The target was flavodoxin from Eubacteriales.

Target sequence: MANILIVYFSKSGNTKKLAEMIQAQVGGTMLELNEGKAPAVDLSSYDTIFVGTPNWSATMTAPVKDFLSTNNLSGKTVVPFCTHGMGGLHNVAADITSLCPNSTVTKSFAIKGVEVDSAPPKVKEWLADIKLI

Starting nanobody (VHH), numbered sequentially along the chain: QVKLEESGGGLVQAGGSLRLSCAASGRTSSILEMGWFRQTPGKERELVAAIAILRPATHYADSVKGRFTISRDNAKSTVYLQMNSLKPEDTAVYYCAAEVPGDGDLYWGPGTQVTVSS

Predicted starting complex, target first:
């Protein structure tokens, strides 16, 4: 299996729960971003990067944007996942894609934050669909 | 911390129109998105329309597309739902919702009844 990084920002915990459900299926290293400056990370040992964010006003959060702007994901497979309240995915996947030139961006997963506890079957189905399990 | 108040509901004949308003008060500068849900007895609330506050983005349920329009007046911290070509199936309690920074966290208004008679 690919060496996997799961990087995410979570404000109230639902995106963190989703990241943990993904890790239960695919393994990998977890990196929780904070509201401060995103770390520069040595990505040389990872070929697949999951990127998780709440949808805030139709796009990704600033910590996630800062991570993608600070780190070079060229040559990586990028796997977006998102929590939201009402608007769905909106521009989250497209905006992530624009910050990851020369990468392969997969189909995204999105779920309402309040429904995350019921997510595991849907997460498994999604990961199978994108060939990561 | 955010308080929402709906107005504009009522009784209308099929084919008619109504305009709902939702005024937000409190910490309105933190609001990321506002929208309308509706609920009939025994069913879950379903999204009707949403509008992002910081970007020009709207979203509509398929069942209302072309008939309903969401709009906002940021100076008044108010969103509107213009409901045209109303059908009996649109009868529901309509709830205003506001999304704040979180992972899908919403504030809700108390709701306003819309009844469409055939």
């Amino acid at each position: 299996m690919a060496n996997i990084l799961i990087v995410y920002f979570s404000k109230s915990g639902n995106t963190k729960k989703l990241a943990e459900m993904i890790q239960a299926q695919v393994g990998g290293t977890m990196l929780e971003l904070n509201e401060g400056k995103a770390p520069a990370v040595d990505l040389s040992s990872y070929d697949t990067i999951f990127v998780g964010t709440p949808n805030w006003s139709a796009t990704m959060t600033a910590p996630v944007k800062d991570f993608l702007s600070t780190n070079n994901l060229s040559g990586k497979t990028v796997v977006p996942f998102c929590t939201h309240g009402m608007g769905g995915l909106h521009n989250v996947a497209a905006d992530i894609t624009s910050l990851c030139p020369n990468s392969t961006v997969t189909k995204s997963f999105a779920i309402k934050g309040v429904e995350v506890d019921s997510a595991p079957p849907k997460v498994k189905e999604w990961l199978a669909d994108i060939k990561l399990i | 911390q955010v308080k929402l108040e709906e107005s504009g509901g009522g009784l209308v004949q099929a084919g008619g129109s109504l305009r709902l308003s939702c005024a937000a008060s409190g910490r309105t500068s933190s609001i990321l998105e506002m929208g309308w849900f509706r609920q009939t007895p025994g069913k879950e609330r379903e999204l009707v329309a949403a509008i992002a506050i910081l970007r020009p983005a709207t979203h509509y349920a398929d069942s209302v597309k072309g008939r309903f329009t969401i709009s906002r007046d940021n100076a008044k911290s108010t969103v509107y739902l213009q409901m045209n070509s109303l059908k009996p199936e649109d009868t529901a309690v309509y709830y205003c919702a506001a999304e704040v920074p979180g992972d899908g966290d919403l504030y809700w208004g108390p709701g306003t009844q819309v009844t469409v008679s055939s």

Every structure here was predicted, and every binding outcome was inferred from those models rather than measured.

Trial 1 made L54F/L106P in the starting design, and predicted affinity fell sharply. The binder's Leu54, in CDR2, had rested against target Ser57 and hydrogen-bonded to it through its own backbone, while Leu106 in CDR3 had lain against target Gly85. The variant could not be placed reliably on the target. A bulkier ring or a proline's restricted backbone might have spoiled the fit, but the two were not tested separately.

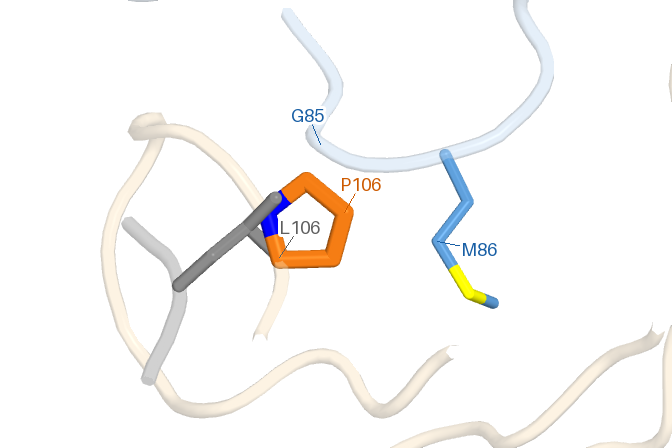
L106P near target Gly85 and Met86, with the old side chain in gray, the new one in orange and target residues in blue. Throughout, dashed lines are the polar contacts of just the one model drawn; some don't hold up in repeat predictions, and the text doesn't count them.

In trial 2, L32A/P101G was computed to be unfavorable. The binder's Leu32 in CDR1 and Pro101 in CDR3 had both leaned on target Trp56, with Leu32 also against target Ser57. Ala32 kept only the backbone hydrogen bond to Ser57, and Gly101 merely grazed target Lys11 and Trp56. Stripping nonpolar surface from around the tryptophan probably cost more than new contacts elsewhere returned.

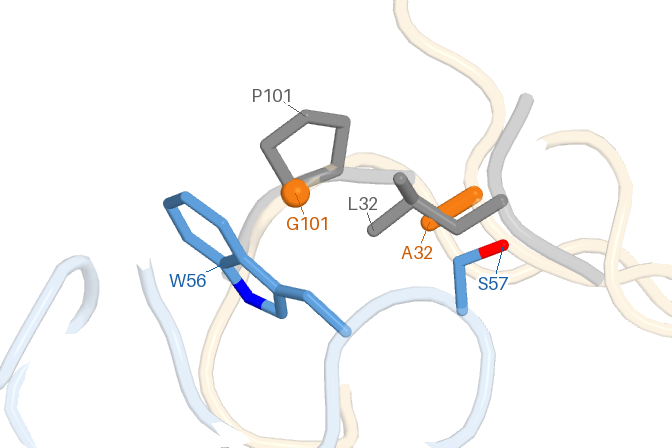
L32A/P101G beside target Trp56 and Ser57.

Trial 3 introduced D103Y, and predicted affinity was far lower. The binder's Asp103, in CDR3, had hydrogen-bonded to target Ser10 and Thr15 and to the target backbone from Lys11 through Thr15. Such a run of backbone amides and hydroxyls is well suited to cradling a small anion. Tyrosine, large and neutral, presumably could not sit there, and no dependable binding arrangement emerged.

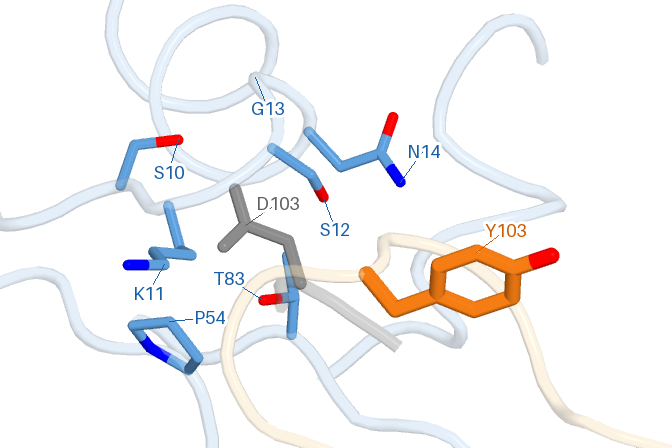
D103Y laid onto the earlier design's pose, with target Ser10 through Asn14, Pro54 and Thr83.

With A57L/G102R in trial 4, predicted affinity fell. Binder position 57, in CDR2, only skimmed target Ala58 and His90 with either side chain. In CDR3, Arg102 retained glycine's backbone hydrogen bond to target Trp56 and added contact with target Lys11 and Ser12. However, the hydrogen bonds from binder Leu32 to target Ser57 and from binder Glu33 to target His90 disappeared, so losses elsewhere may have outweighed the gains.

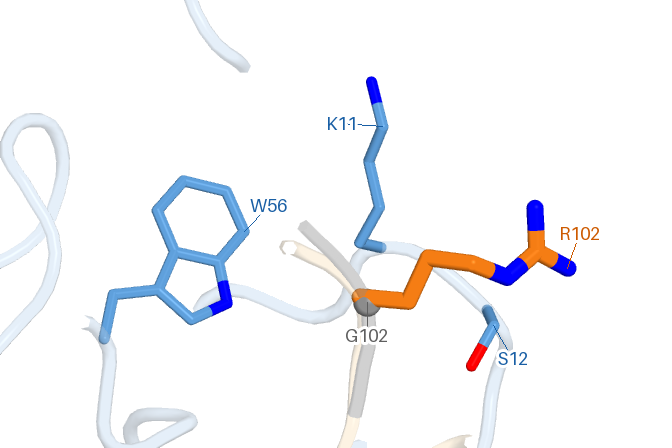
G102R with target Lys11, Ser12 and Trp56.

Trial 5 paired two CDR3 mutations, E99Y/G104F, and was expected to hurt binding badly. The binder's Glu99 had hydrogen-bonded to the backbone of target Gly85, and Gly104 had sat just within reach of target His84, Gly85, Gly113 and Val114. The new complex was too uncertain to interpret, though crowding by either aromatic ring was a plausible cause.

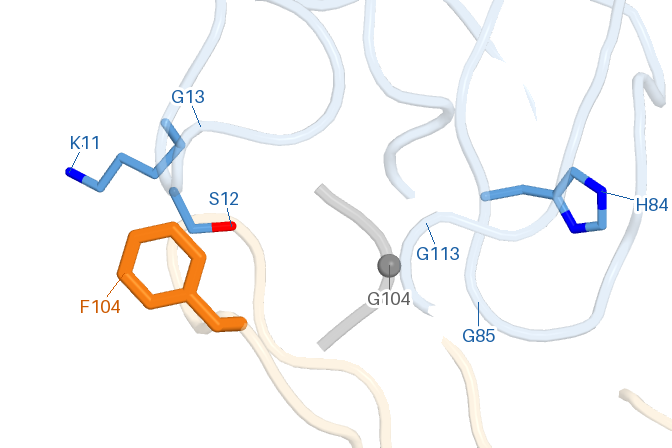
G104F superimposed on the earlier design's pose, near target Lys11 through Gly13, His84, Gly85 and Gly113.

Trial 6 introduced D105I, and predicted affinity rose. This CDR3 position exchanged aspartate's hydrogen bond to target Ser12 for isoleucine's packing against the same residue. That hydrogen bond thus appeared dispensable, although the contacts alone did not explain the gain. The variant became the running best.

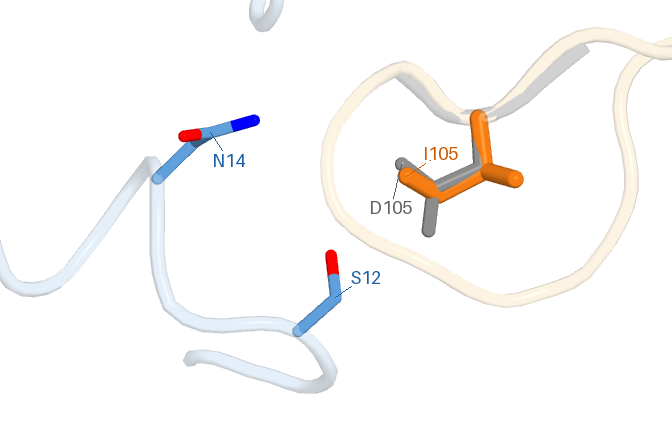
D105I next to target Ser12 and Asn14.

In trial 7, R55E was added to that design and was computed to be strongly unfavorable. The binder's Arg55, in CDR2, had lain against target Ala58 and Thr59 and formed a salt bridge with target Asp95. Glu55 gave up these contacts and made only a backbone hydrogen bond to target Ser57. A charge reversal can create repulsion as well as remove attraction, and an acid near Asp95 probably did so.

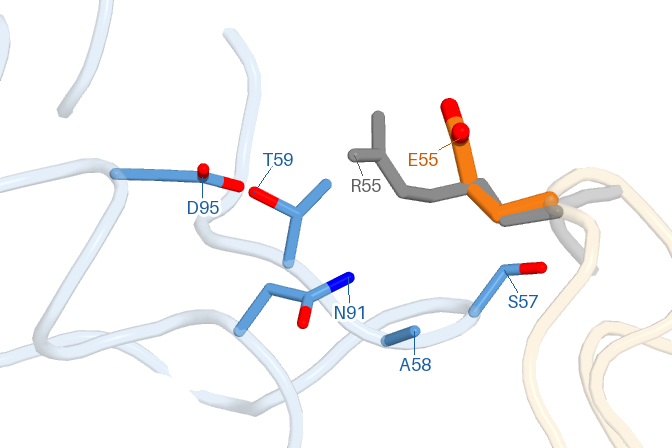
R55E among target Ser57, Ala58, Thr59, Asn91 and Asp95.

G104E, in trial 8, lowered predicted affinity steeply. Where the binder's glycine had made only glancing contact, Glu104 hydrogen-bonded to target Asn14, Thr83 and the His84 backbone and pressed against Thr83 through Gly85 and Gly113. Meanwhile, binder Glu99 and Leu106 lost their contacts with target Gly85, and Ile105 came away from target Ser12. The added side chain seemed to make room for itself at the expense of its CDR3 neighbors.

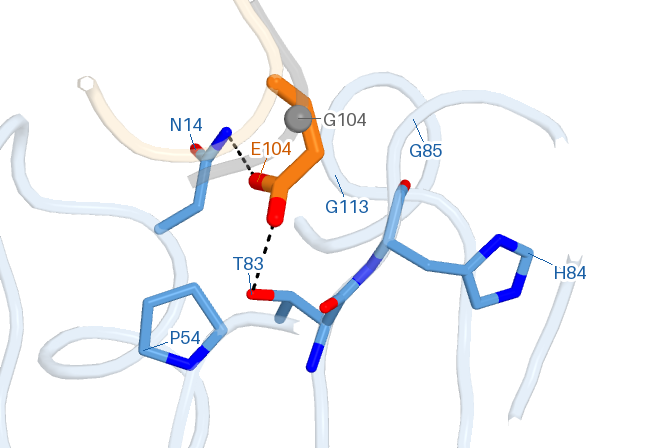
G104E with target Asn14, Pro54, Thr83, His84, Gly85 and Gly113.

Trial 9 combined E33D/E99Q, and predicted affinity was higher. In CDR1, the shorter Asp33 stayed against target Met86 but hydrogen-bonded to the backbone of target Ser57, whereas Glu33 had reached target His90. In CDR3, Gln99 kept the bond to the target's Gly85 backbone and added one to its Asn55 backbone, plausibly because an amide can both donate and accept hydrogen bonds. Either mutation could have been responsible, and both joined D105I in the running best.

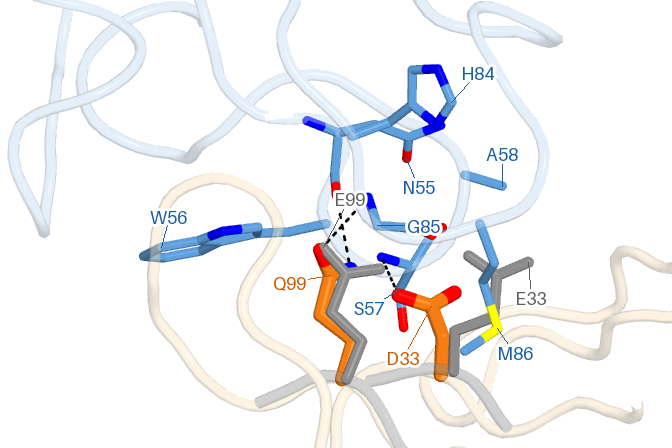
E33D/E99Q with target Asn55 through Ala58 and His84 through Met86.

Trial 10 tested D103S, which was expected to hurt binding severely. Of the network that binder Asp103 had made with target Ser10 through Thr15, serine preserved only a bond from its own backbone to Ser12. Since serine is small, crowding was an unlikely explanation. The result pointed instead to the missing carboxylate.

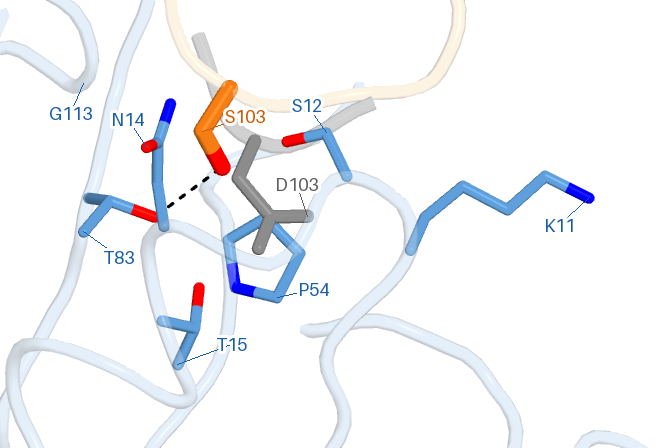
D103S near target Lys11, Ser12, Asn14 and Thr15.

After D33G/D103N in trial 11, predicted affinity was far below that of the running best. Glycine removed the binder side chain that had touched target Met86 and bonded to the Ser57 backbone. Asparagine offered the target's Ser10 to Thr15 segment nearly the shape of Asp103 without its charge. No trustworthy placement was found, and the effects of the mutations could not be separated.

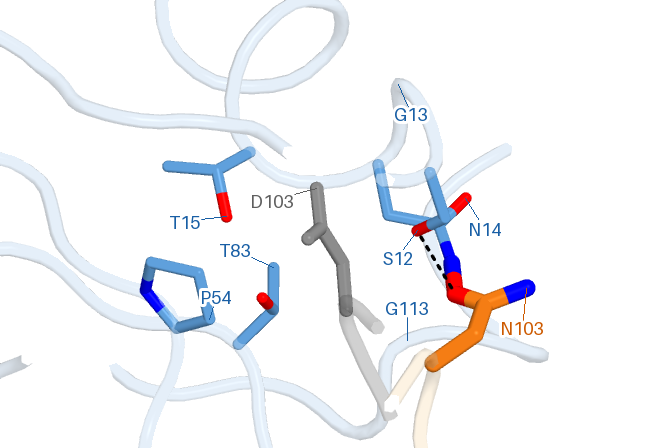
D103N with target Ser12 through Thr15, Pro54, Thr83 and Gly113.

In trial 12, R55Q/I105E was computed to be favorable. The binder's Gln55 lost arginine's salt bridge to target Asp95 but stayed against target Ala58 and hydrogen-bonded to the Ser57 backbone. Glu105 formed hydrogen bonds with target Ser12 and Asn14, which Ile105 had by then only brushed, while binder Gln99 lost its bond to target Gly85. Neither mutation could be credited alone, but the salt bridge appeared expendable in this combination, consistent with repulsion in R55E. Both were carried into the running best.

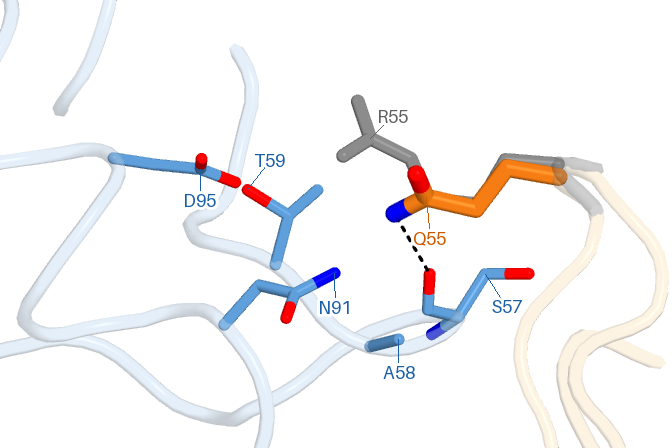
R55Q beside target Ser57 through Thr59, Asn91 and Asp95.

Trial 13 made D103K/G104W, and predicted affinity dropped sharply. Lysine put a long, positive side chain where the target's Ser10 to Thr15 segment had held an anion. Tryptophan put the largest side chain where glycine had just cleared target His84, Gly85, Gly113 and Val114. Either might have dislodged CDR3, but the modelled complex was too uncertain to show how.

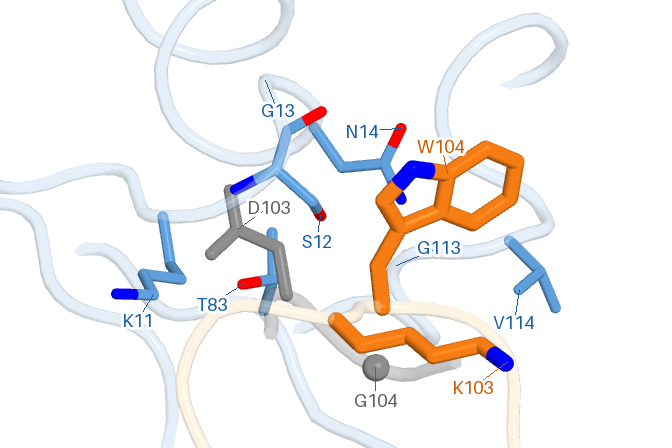
D103K/G104W overlaid on the earlier design's pose, with target Lys11 through Asn14, Thr83, Gly113 and Val114.

For L54K/D103K in trial 14, predicted affinity was much lower. The binder's Lys54 reproduced leucine's packing and backbone hydrogen bond at target Ser57. Lys103, in contrast, lost the aspartate's entire network and scarcely reached target Ser12, while neighboring Pro101 lost its packing with target Lys11 and Gly102 its bond to target Trp56. This pattern suggested position 103 as the main cause, without clearing L54K.

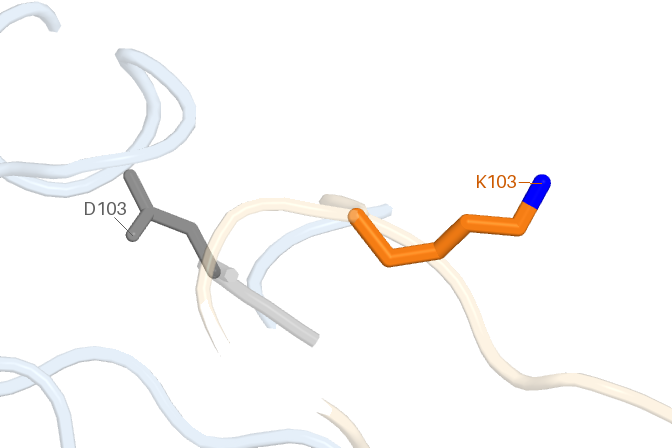
D103K with the old binder laid onto the new pose and no target residue near enough to draw.

Trial 15, A57S/D103N, was computed to be highly unfavorable. The binder's new Ser57 gained a hydrogen bond to target Asn91, but Asn103 kept only a backbone bond to target Asn14. Despite some new contacts elsewhere, binder Gly102 also lost its bond to target Trp56, and Glu105 its bond to target Ser12. Because asparagine is so close to aspartate in size, the likely inference was that this site needed the negative charge itself.

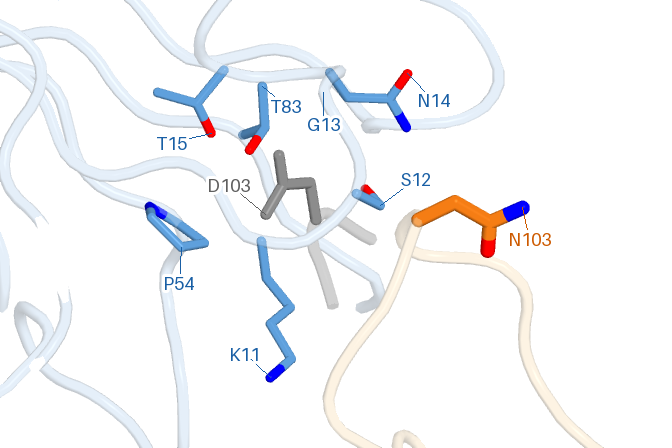
D103N alongside target Lys11 through Thr15, Pro54 and Thr83.

In trial 16, D33T/G104D was expected to hurt binding greatly. Threonine brought a branched, neutral side chain to the binder position that had met target Ser57 and Met86. Aspartate added bulk and charge beside binder Asp103. With no reliable model of the complex, the cause stayed open, though the result matched the other replacements of Gly104.

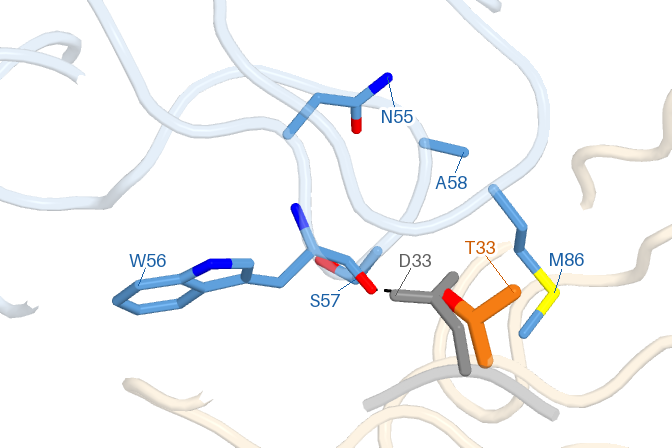
D33T with target Asn55 through Ala58 and Met86.

Trial 17 combined L32I/Q99R, and predicted affinity fell a long way. The binder's Ile32 still lay against target Trp56 and kept its backbone bond to target Ser57, and Arg99, like glutamine, bonded to the target's Asn55 backbone. Elsewhere, binder Thr58 lost its backbone bond to target His90, and Pro101 its contact with target Lys11. These modest shifts did not readily account for so large a fall.

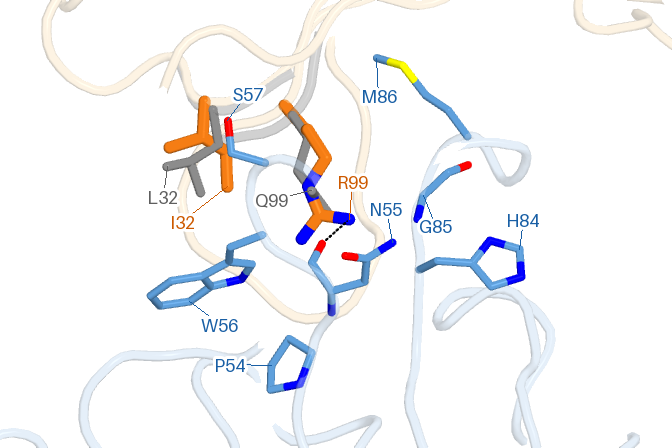
L32I/Q99R with target Pro54 through Ser57 and His84 through Met86.

The best design overall came from trial 12. It differed from the start by E33D/R55Q/E99Q/D105E, had a confidently modelled interface, and was far higher in predicted affinity.

Final sequence: QVKLEESGGGLVQAGGSLRLSCAASGRTSSILDMGWFRQTPGKERELVAAIAILQPATHYADSVKGRFTISRDNAKSTVYLQMNSLKPEDTAVYYCAAQVPGDGELYWGPGTQVTVSS

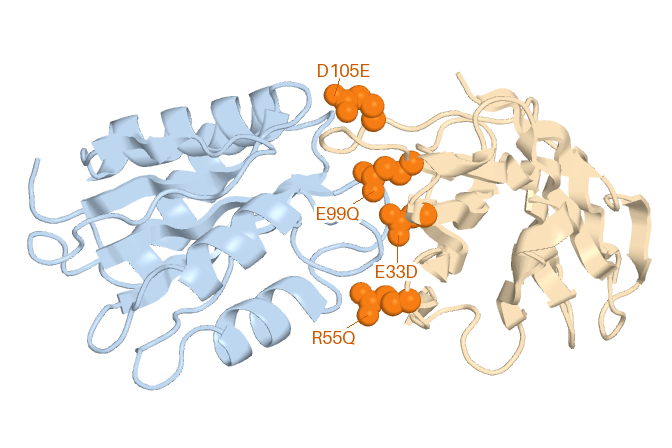
The whole final complex, with the target in pale blue, the binder in pale orange and side chains that differ from the start as orange spheres.

Above all, the predictions favored aspartate at binder position 103, its compact carboxylate nested in target Ser10 through Thr15, followed by glycine at 104. Every variant that replaced either fared far worse, even when the new side chain made contacts of its own. Around this anchor, the best design held target Trp56 with nonpolar Leu32 and Pro101 and the Gly102 backbone, and surrounded target Met86 with Asp33, Phe37, Ala50 and Leu106.

The predictions also favored polar side chains able to reach the target's backbone: Asp33 and Gln55 at target Ser57, and Gln99 at target Asn55, although each arrived as part of a pair. Binder position 105 was more permissive, accepting isoleucine or, alongside Gln55, glutamate near target Ser12 and Asn14. The changes to avoid were a neutral or positive residue at 103, any added bulk at 104, an acid at 55 near target Asp95, and trimming both nonpolar side chains beside target Trp56. Tyrosine or arginine at 99 also looked risky, on the evidence of paired mutations alone.